# Substitutions in a minibinder against a Micrococcus acetyltransferase

The target is an acetyltransferase (GNAT) family protein from Micrococcus.

Target sequence: MRSSHLIFHTVPWDHPVAHALRLAQHRELERITPPDSRYDAGTDPSPTDDPRYVIAQQRTTLDAIGGGGFRRIDPATAELKRLYLMPMSRGSGVSAELLTAVEDAAREAGFTRLVTEAAVFQDAGRRLYLRAGFTEAPAFEPYVGAVESVCYAKDLPTVDR

Starting binder sequence: MIKKEVKEIAKTKEEALEYAKELAKKPGEVVVPLPKNGFLIINLKTDKILYYSKKEGEKYVIYEVEDNYEEVFEELLKEDE

Folding the sequences together gives this model.
Amino acid sequence: MRSSHLIFHTVPWDHPVAHALRLAQHRELERITPPDSRYDAGTDPSPTDDPRYVIAQQRTTLDAIGGGGFRRIDPATAELKRLYLMPMSRGSGVSAELLTAVEDAAREAGFTRLVTEAAVFQDAGRRLYLRAGFTEAPAFEPYVGAVESVCYAKDLPTVDR
Amino acid sequence: MIKKEVKEIAKTKEEALEYAKELAKKPGEVVVPLPKNGFLIINLKTDKILYYSKKEGEKYVIYEVEDNYEEVFEELLKEDE
């Protein structure tokens, strides 16, 4: 029943709705970042990385409630970026459904591996990745040497067509 | 210049958001909540903004967009930053 409550739309990274969701995420990150933190969430991906974004929509209200995107690192690997849900939409497995939708979109785009980064203080997001089968992994650019970042990786399932 | 017509006037953001539920008709029409101005509604298939609300004084004016919808998006996101 939970998956029947959400609809997912894959759009270009620069889509206006994706931009609005990333602004909401940025405002929250600024609020929760410790005052003495050196954490830097990085920059938006280059167009040459062919970035995409998945919008999560609540079926009954039609509200955009969150999203997440990915960009190409190499032919087999995508980086998951900007996973976000509005605070009122969190809980009851919604974060996991969104993460699965982003993984599915990356797999459909041809990727067999997904990497991601989280700030060391983002406990909920880090637990979500671990529960979803991500494992801690060596840093990838631009996070090499970034002391307040932790990186994760997951192999994406191959679907026989 | 944005071409639009007033569709409704709400007294609160909550009333504007309730009205948005009556305007979006199908899954391809997405309601985007905006912290300051209330909402916008966009058709993901066409990328056209159909409706938006804007805080004007103590009230929220809901517009139906007829043209220049790219300008609407830039202004509303800038104001809601």

All structures and effects on binding described here are computed rather than measured.

## P27V+V30I+L44F+D47N

Binder loop residues P27 and L44 touch target I7 and H9, respectively, and P27 forms a backbone hydrogen bond to target Q57. In the binder's strands, V30 meets target A64 and D47 hydrogen-bonds to target H15.

If these substitutions are introduced, the prediction for binding is severe impairment. The variant cannot be placed reliably on the target, so no single cause emerges. The starting sequence remains the working design.

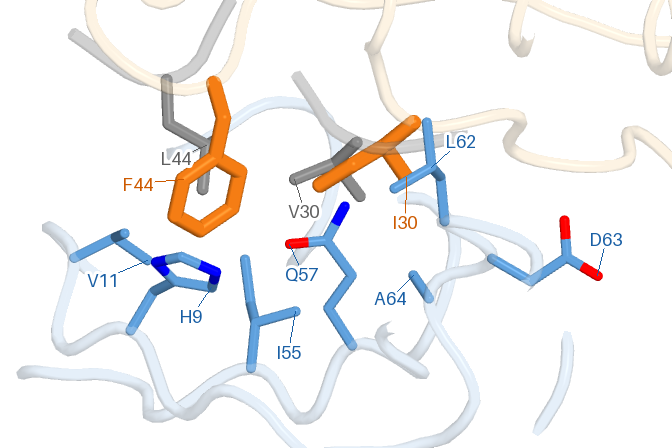
L44F and V30I near target H9, Q57 and A64, with old side chains gray, new ones orange and target residues blue. Only one of the repeated predictions is pictured each time, with dashes for its possible hydrogen bonds; some don't hold up in repeat predictions, and the text doesn't count them.

## E29I+V30L+F73L

In binder strand 2, E29 makes a backbone hydrogen bond to target Q57 and V30 touches target A64. F73, in helix 2, rests on target P16.

This variant is predicted to bind less strongly and is discarded. Its position is uncertain, although reshaping two nonpolar contacts at once may spoil the fit.

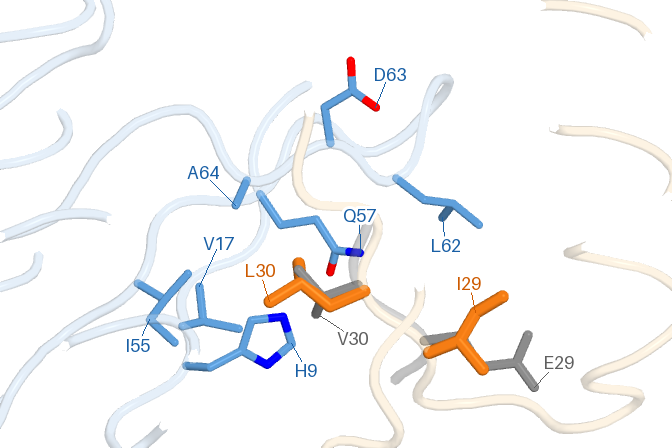
V30L and E29I near target Q57, L62 and A64.

## P27D+V32P+D80S

Binder P27 contacts target I7 and Q57, V32 in strand 2 meets target V17, and D80 in helix 2 forms a backbone hydrogen bond to target R27.

With these substitutions, the binder is expected to bind far worse, and they are dropped. No dependable binding mode emerges. Proline lacks an amide hydrogen and could disrupt strand 2, but its effect is not isolated.

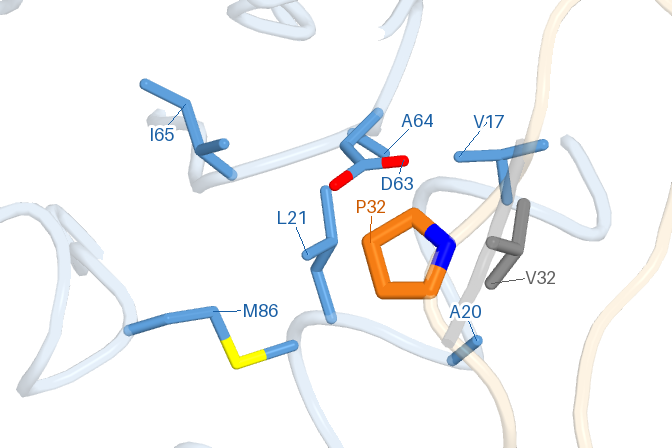
V32P overlaid on the earlier design's pose, near target V17, A20 and A64.

## E29K+V31L+L77G

Binder E29 bonds through the backbone to target Q57, while V31 pairs backbone to backbone with target L62 and A64. L77, in helix 2, lies against target H19 and A20.

The predicted affinity trails that of the working design by a wide margin. The bound arrangement is unresolved, but glycine removes a packing side chain and tends to destabilize helices, which may contribute.

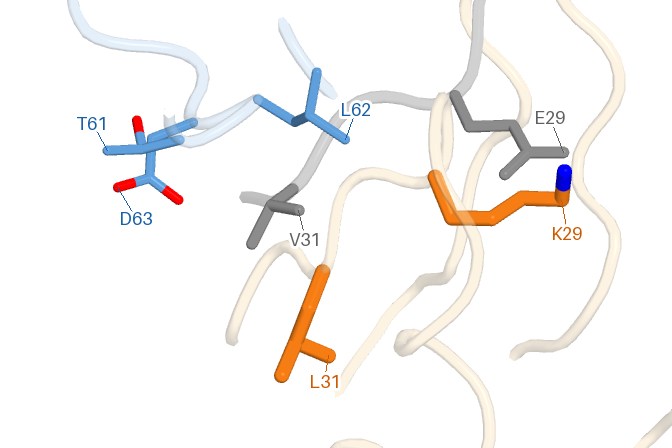
V31L and E29K beside target T61, L62 and D63.

## L40F

L40, in binder strand 3, has no consistent contact with the target.

If L40F is introduced, the computed verdict is improved binding. F40 reaches P16, V17 and A20 on a target helix, and the larger ring probably covers a nonpolar patch that leucine leaves open. L40F enters the working design.

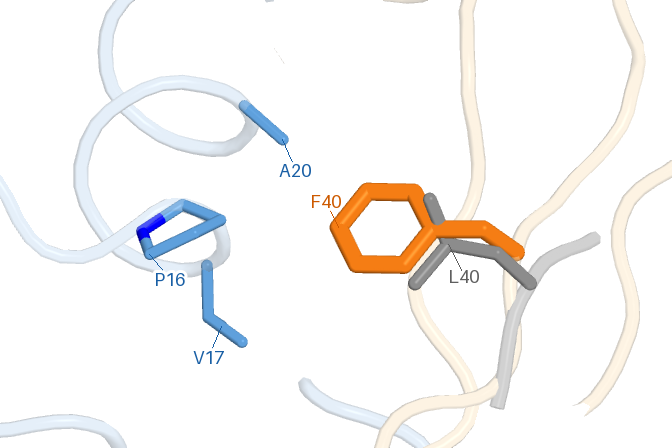
L40F with target P16, V17 and A20.

## A24S+K26E+V30L+D47G

Binder A24, in helix 1, sits against target L62, which loop residue K26 only grazes. Binder V30 and D47 contact target A64 and H15, respectively.

The variant is expected to bind much less strongly and is set aside. It has no reliable docked position. Added polarity beside target L62 and removal of the side chain that bonds to target H15 are both possible causes.

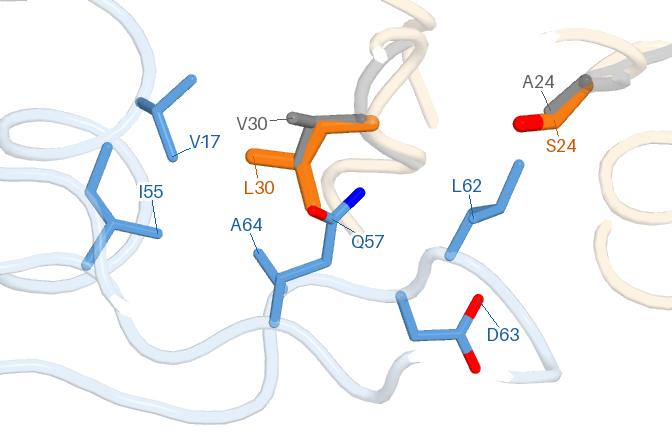
V30L and A24S overlaid on the earlier design's pose, near target L62 and A64.

## V32I

V32, in binder strand 2, nestles against target V17.

If V32I is made, the binder is predicted to bind far worse, so valine stays. I32 still touches target V17, leaving the loss unexplained by contacts. The site may lack room for an extra carbon.

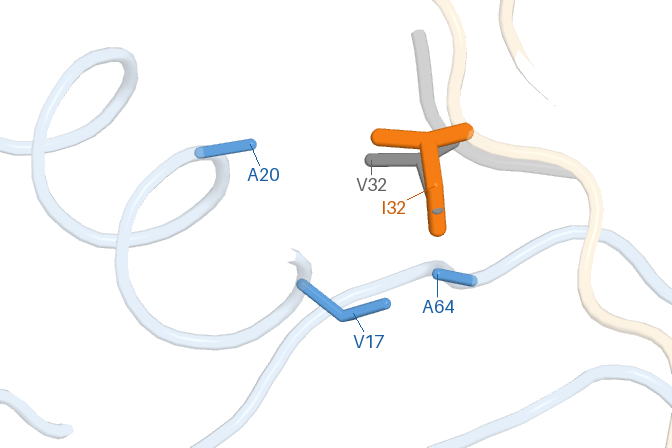
V32I with target V17, A20 and A64.

## K21R+E29Q+P35S

Binder K21, in helix 1, has no lasting target contact. E29 makes its backbone bond to target Q57, and loop residue P35 leans on target R27.

The modelled affinity exceeds that of the working design, and all three substitutions are kept. R21 touches target T61 and forms a salt bridge with target D63, S35 hydrogen-bonds to target R27, and Q29 preserves the backbone bond. Giving two charged target residues polar partners plausibly helps, although the contributions cannot be separated.

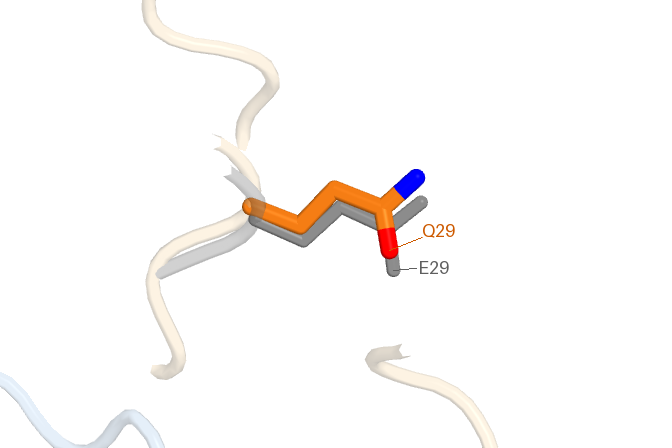
E29Q, with no target residue near enough to draw.

## Q29I

Binder Q29 engages target Q57 through a backbone hydrogen bond.

Introducing Q29I brings a large predicted impairment, and glutamine is retained. The backbone bond survives, but binder A24 loses target L62, and binder P27 loses target I7 and Q57. Binder R21, L34 and Y69 gain contacts with target T61, A20 and P16, respectively. A nonpolar, β-branched side chain may shift how the binder sits, though these exchanges do not clearly explain the penalty.

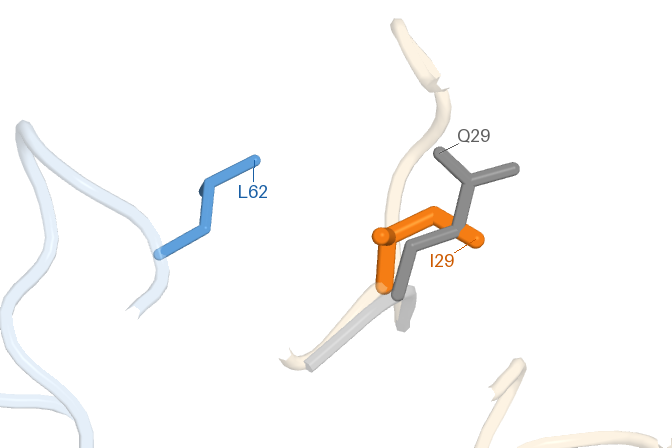
Q29I beside target L62.

## S35G+L44K+F73L+D80L

Binder S35 and D80 both hydrogen-bond to target R27. L44 touches target H9, and F73 covers target P16 and H19.

This variant is predicted to bind far more weakly and is not adopted. Its placement is uncertain. Removing a hydroxyl and a negative charge near target R27 could be part of the cost.

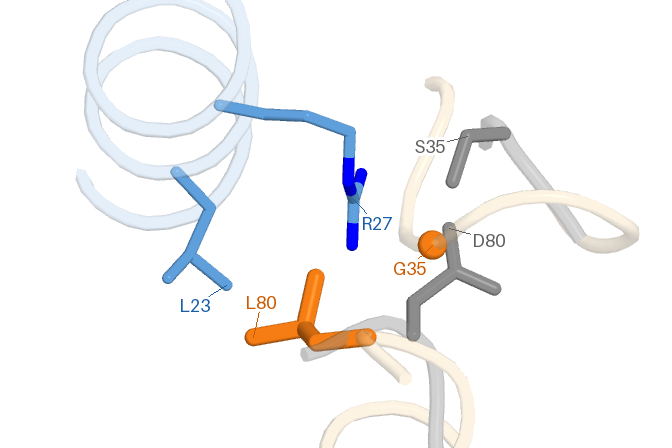
D80L and S35G overlaid on the earlier design's pose, with target L23 and R27.

## A20G

The binder's own A20, in helix 1, makes no regular target contact.

With A20G, the binder is expected to bind about equally well. Glycine likewise stays out of the interface, suggesting that the methyl group matters little there. The working design keeps alanine.

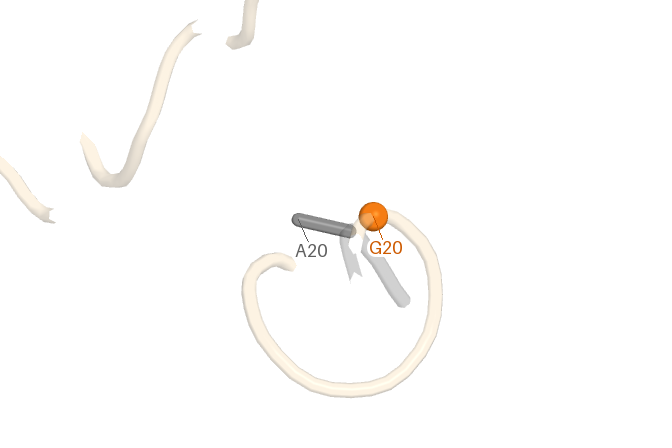
Binder A20G, with no target residue within drawing range.

## R21Q+I42M+D47A

Binder R21 touches target T61 and pairs with target D63. I42, in strand 3, meets target P16, and D47 hydrogen-bonds to target H15.

The computed affinity falls far below that of the working design. Q21 keeps the T61 contact, M42 spans target P16 and V17, and A47 touches target P16. However, the salt bridge disappears, as do hydrogen bonds to target H15 and from binder P27 and S35. Extra packing, here and elsewhere, apparently cannot replace these polar interactions.

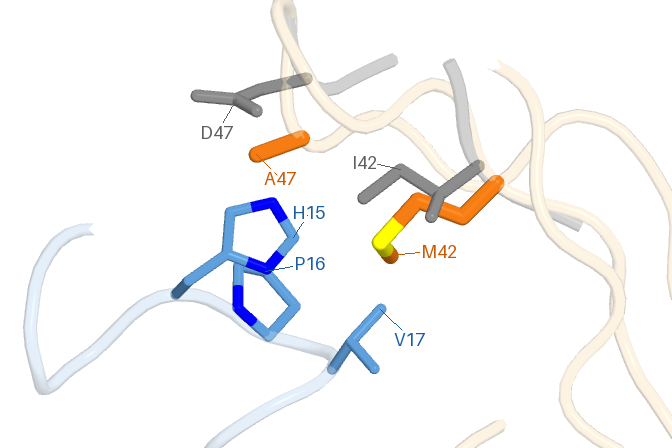
I42M and D47A with target H15, P16 and V17.

## K26V

Binder loop residue K26 only brushes target L62.

The K26V variant is expected to bind less strongly, so lysine stays. V26 has no persistent target contact. Losing so marginal a touch explains little, and valine may instead suit the loop's shape poorly.

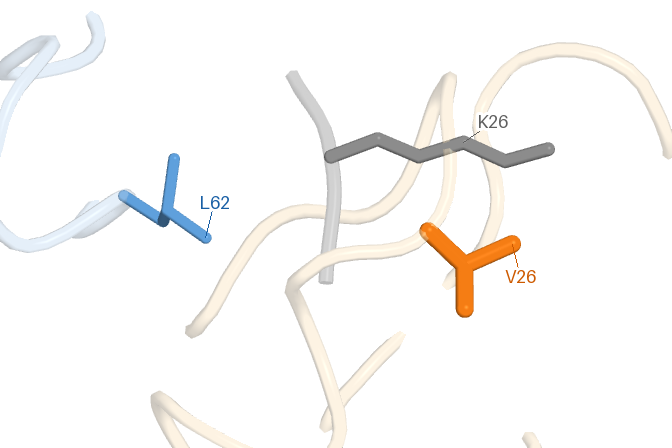
K26V near target L62.

## Q29V+D47E+F73Y

Binder Q29 and D47 hydrogen-bond to target Q57 and H15, respectively, while F73 lies on target P16 and H19.

If these substitutions are made, the predicted result is impaired binding, and the set is rejected. Y73 gains a hydrogen bond to target H19. E47 touches target H15 and P16 without the former hydrogen bond, although binder L44 gains a backbone bond to H15. V29 keeps its backbone bond, while binder A24 and P27 lose their contacts. The resemblance to Q29I suggests that β-branching at position 29 contributes.

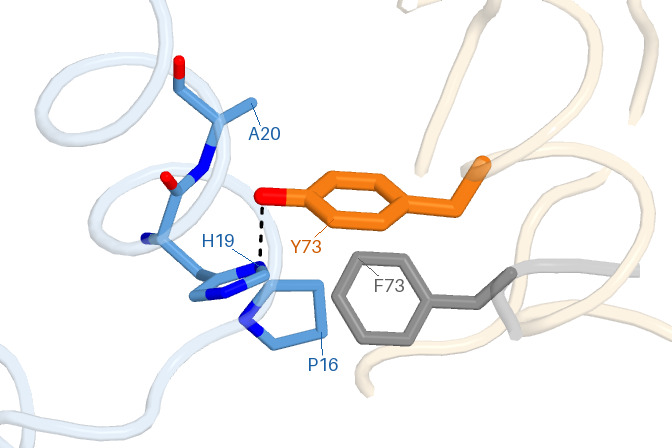
F73Y with target P16, H19 and A20.

## G28N+E66K+Y69E+F73Y

Binder G28 (loop), E66 (strand 5) and Y69 (helix 2) lack stable target contacts. F73 rests against target P16 and H19.

With these substitutions, the binder is predicted to bind better, and all four join the working design. Y73 retains both ring contacts and adds a hydrogen bond to target H19, while the other three remain off the interface. The tyrosine hydroxyl is a plausible contributor, but it is never tested alone and does not rescue the preceding variant. Binder P33 now touches target D63. Binder A24 and P27 again lose their contacts, which therefore appear dispensable.

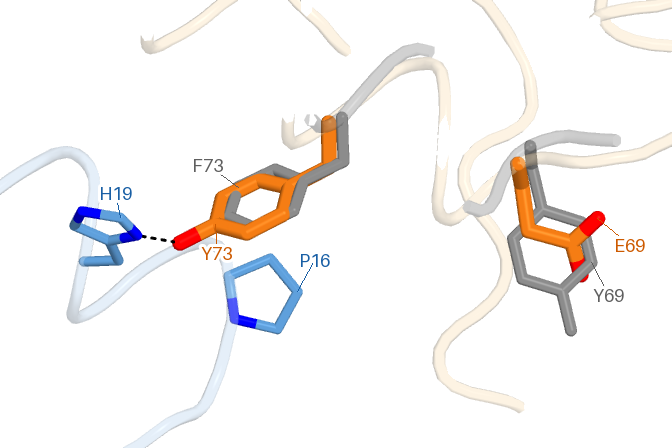
F73Y and Y69E with target P16 and H19.

## R21T+P33T+L77I

Binder R21 forms the salt bridge to target D63, which P33 in strand 2 also touches. L77 spans target H19, A20 and L23.

The predicted affinity lags far behind that of the working design, which stands. T21 hydrogen-bonds to the backbone of target T61 but offers no salt bridge. T33 merely skims target D63 and M86, as I77 does target L23 and R27. Lost charge pairing and looser helix packing probably share responsibility.

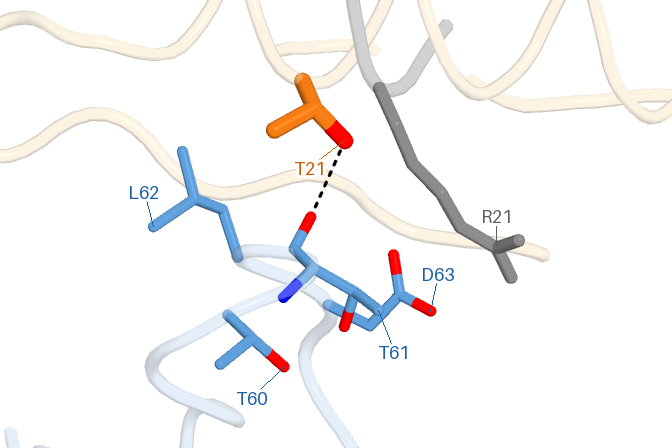
R21T with target T60, T61, L62 and D63.

## The final design and what the target favors

The best design carries K21R+G28N+E29Q+P35S+L40F+E66K+Y69E+F73Y. Its interface is modelled with confidence, and it is predicted to bind far better than the start.

Final binder sequence: MIKKEVKEIAKTKEEALEYARELAKKPNQVVVPLSKNGFFIINLKTDKILYYSKKEGEKYVIYEVKDNEEEVYEELLKEDE

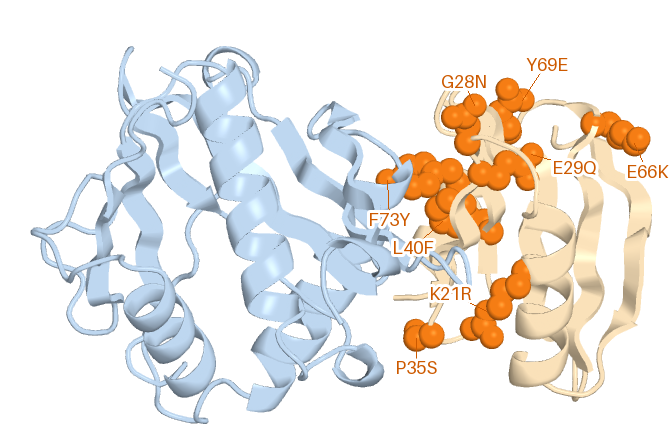
The final complex, with the target pale blue, the binder pale orange and side chains that differ from the start as orange spheres.

The predictions favor nonpolar cover for the target helix from P16 to L23. Phenylalanine at binder position 40 gives the only predicted gain traced to a single substitution. Binder V32, I42, Y73 and L77 complete this surface, with tyrosine also bonding to target H19.

They also favor an intact binder strand 2, with V31 paired to the backbone of target L62 and A64, and valine retained at position 30. Around this core, the preferred design supplies polar partners: arginine at 21 for target D63, aspartate at 47 for target H15, and serine at 35 and aspartate at 80 for target R27. Evidence for these comes only from combined substitutions.

The predictions argue most directly against isoleucine at binder positions 29 and 32 and valine at 26. Less directly, they disfavor proline at 32, glycine or isoleucine at 77, and trading the peripheral polar bonds for extra packing.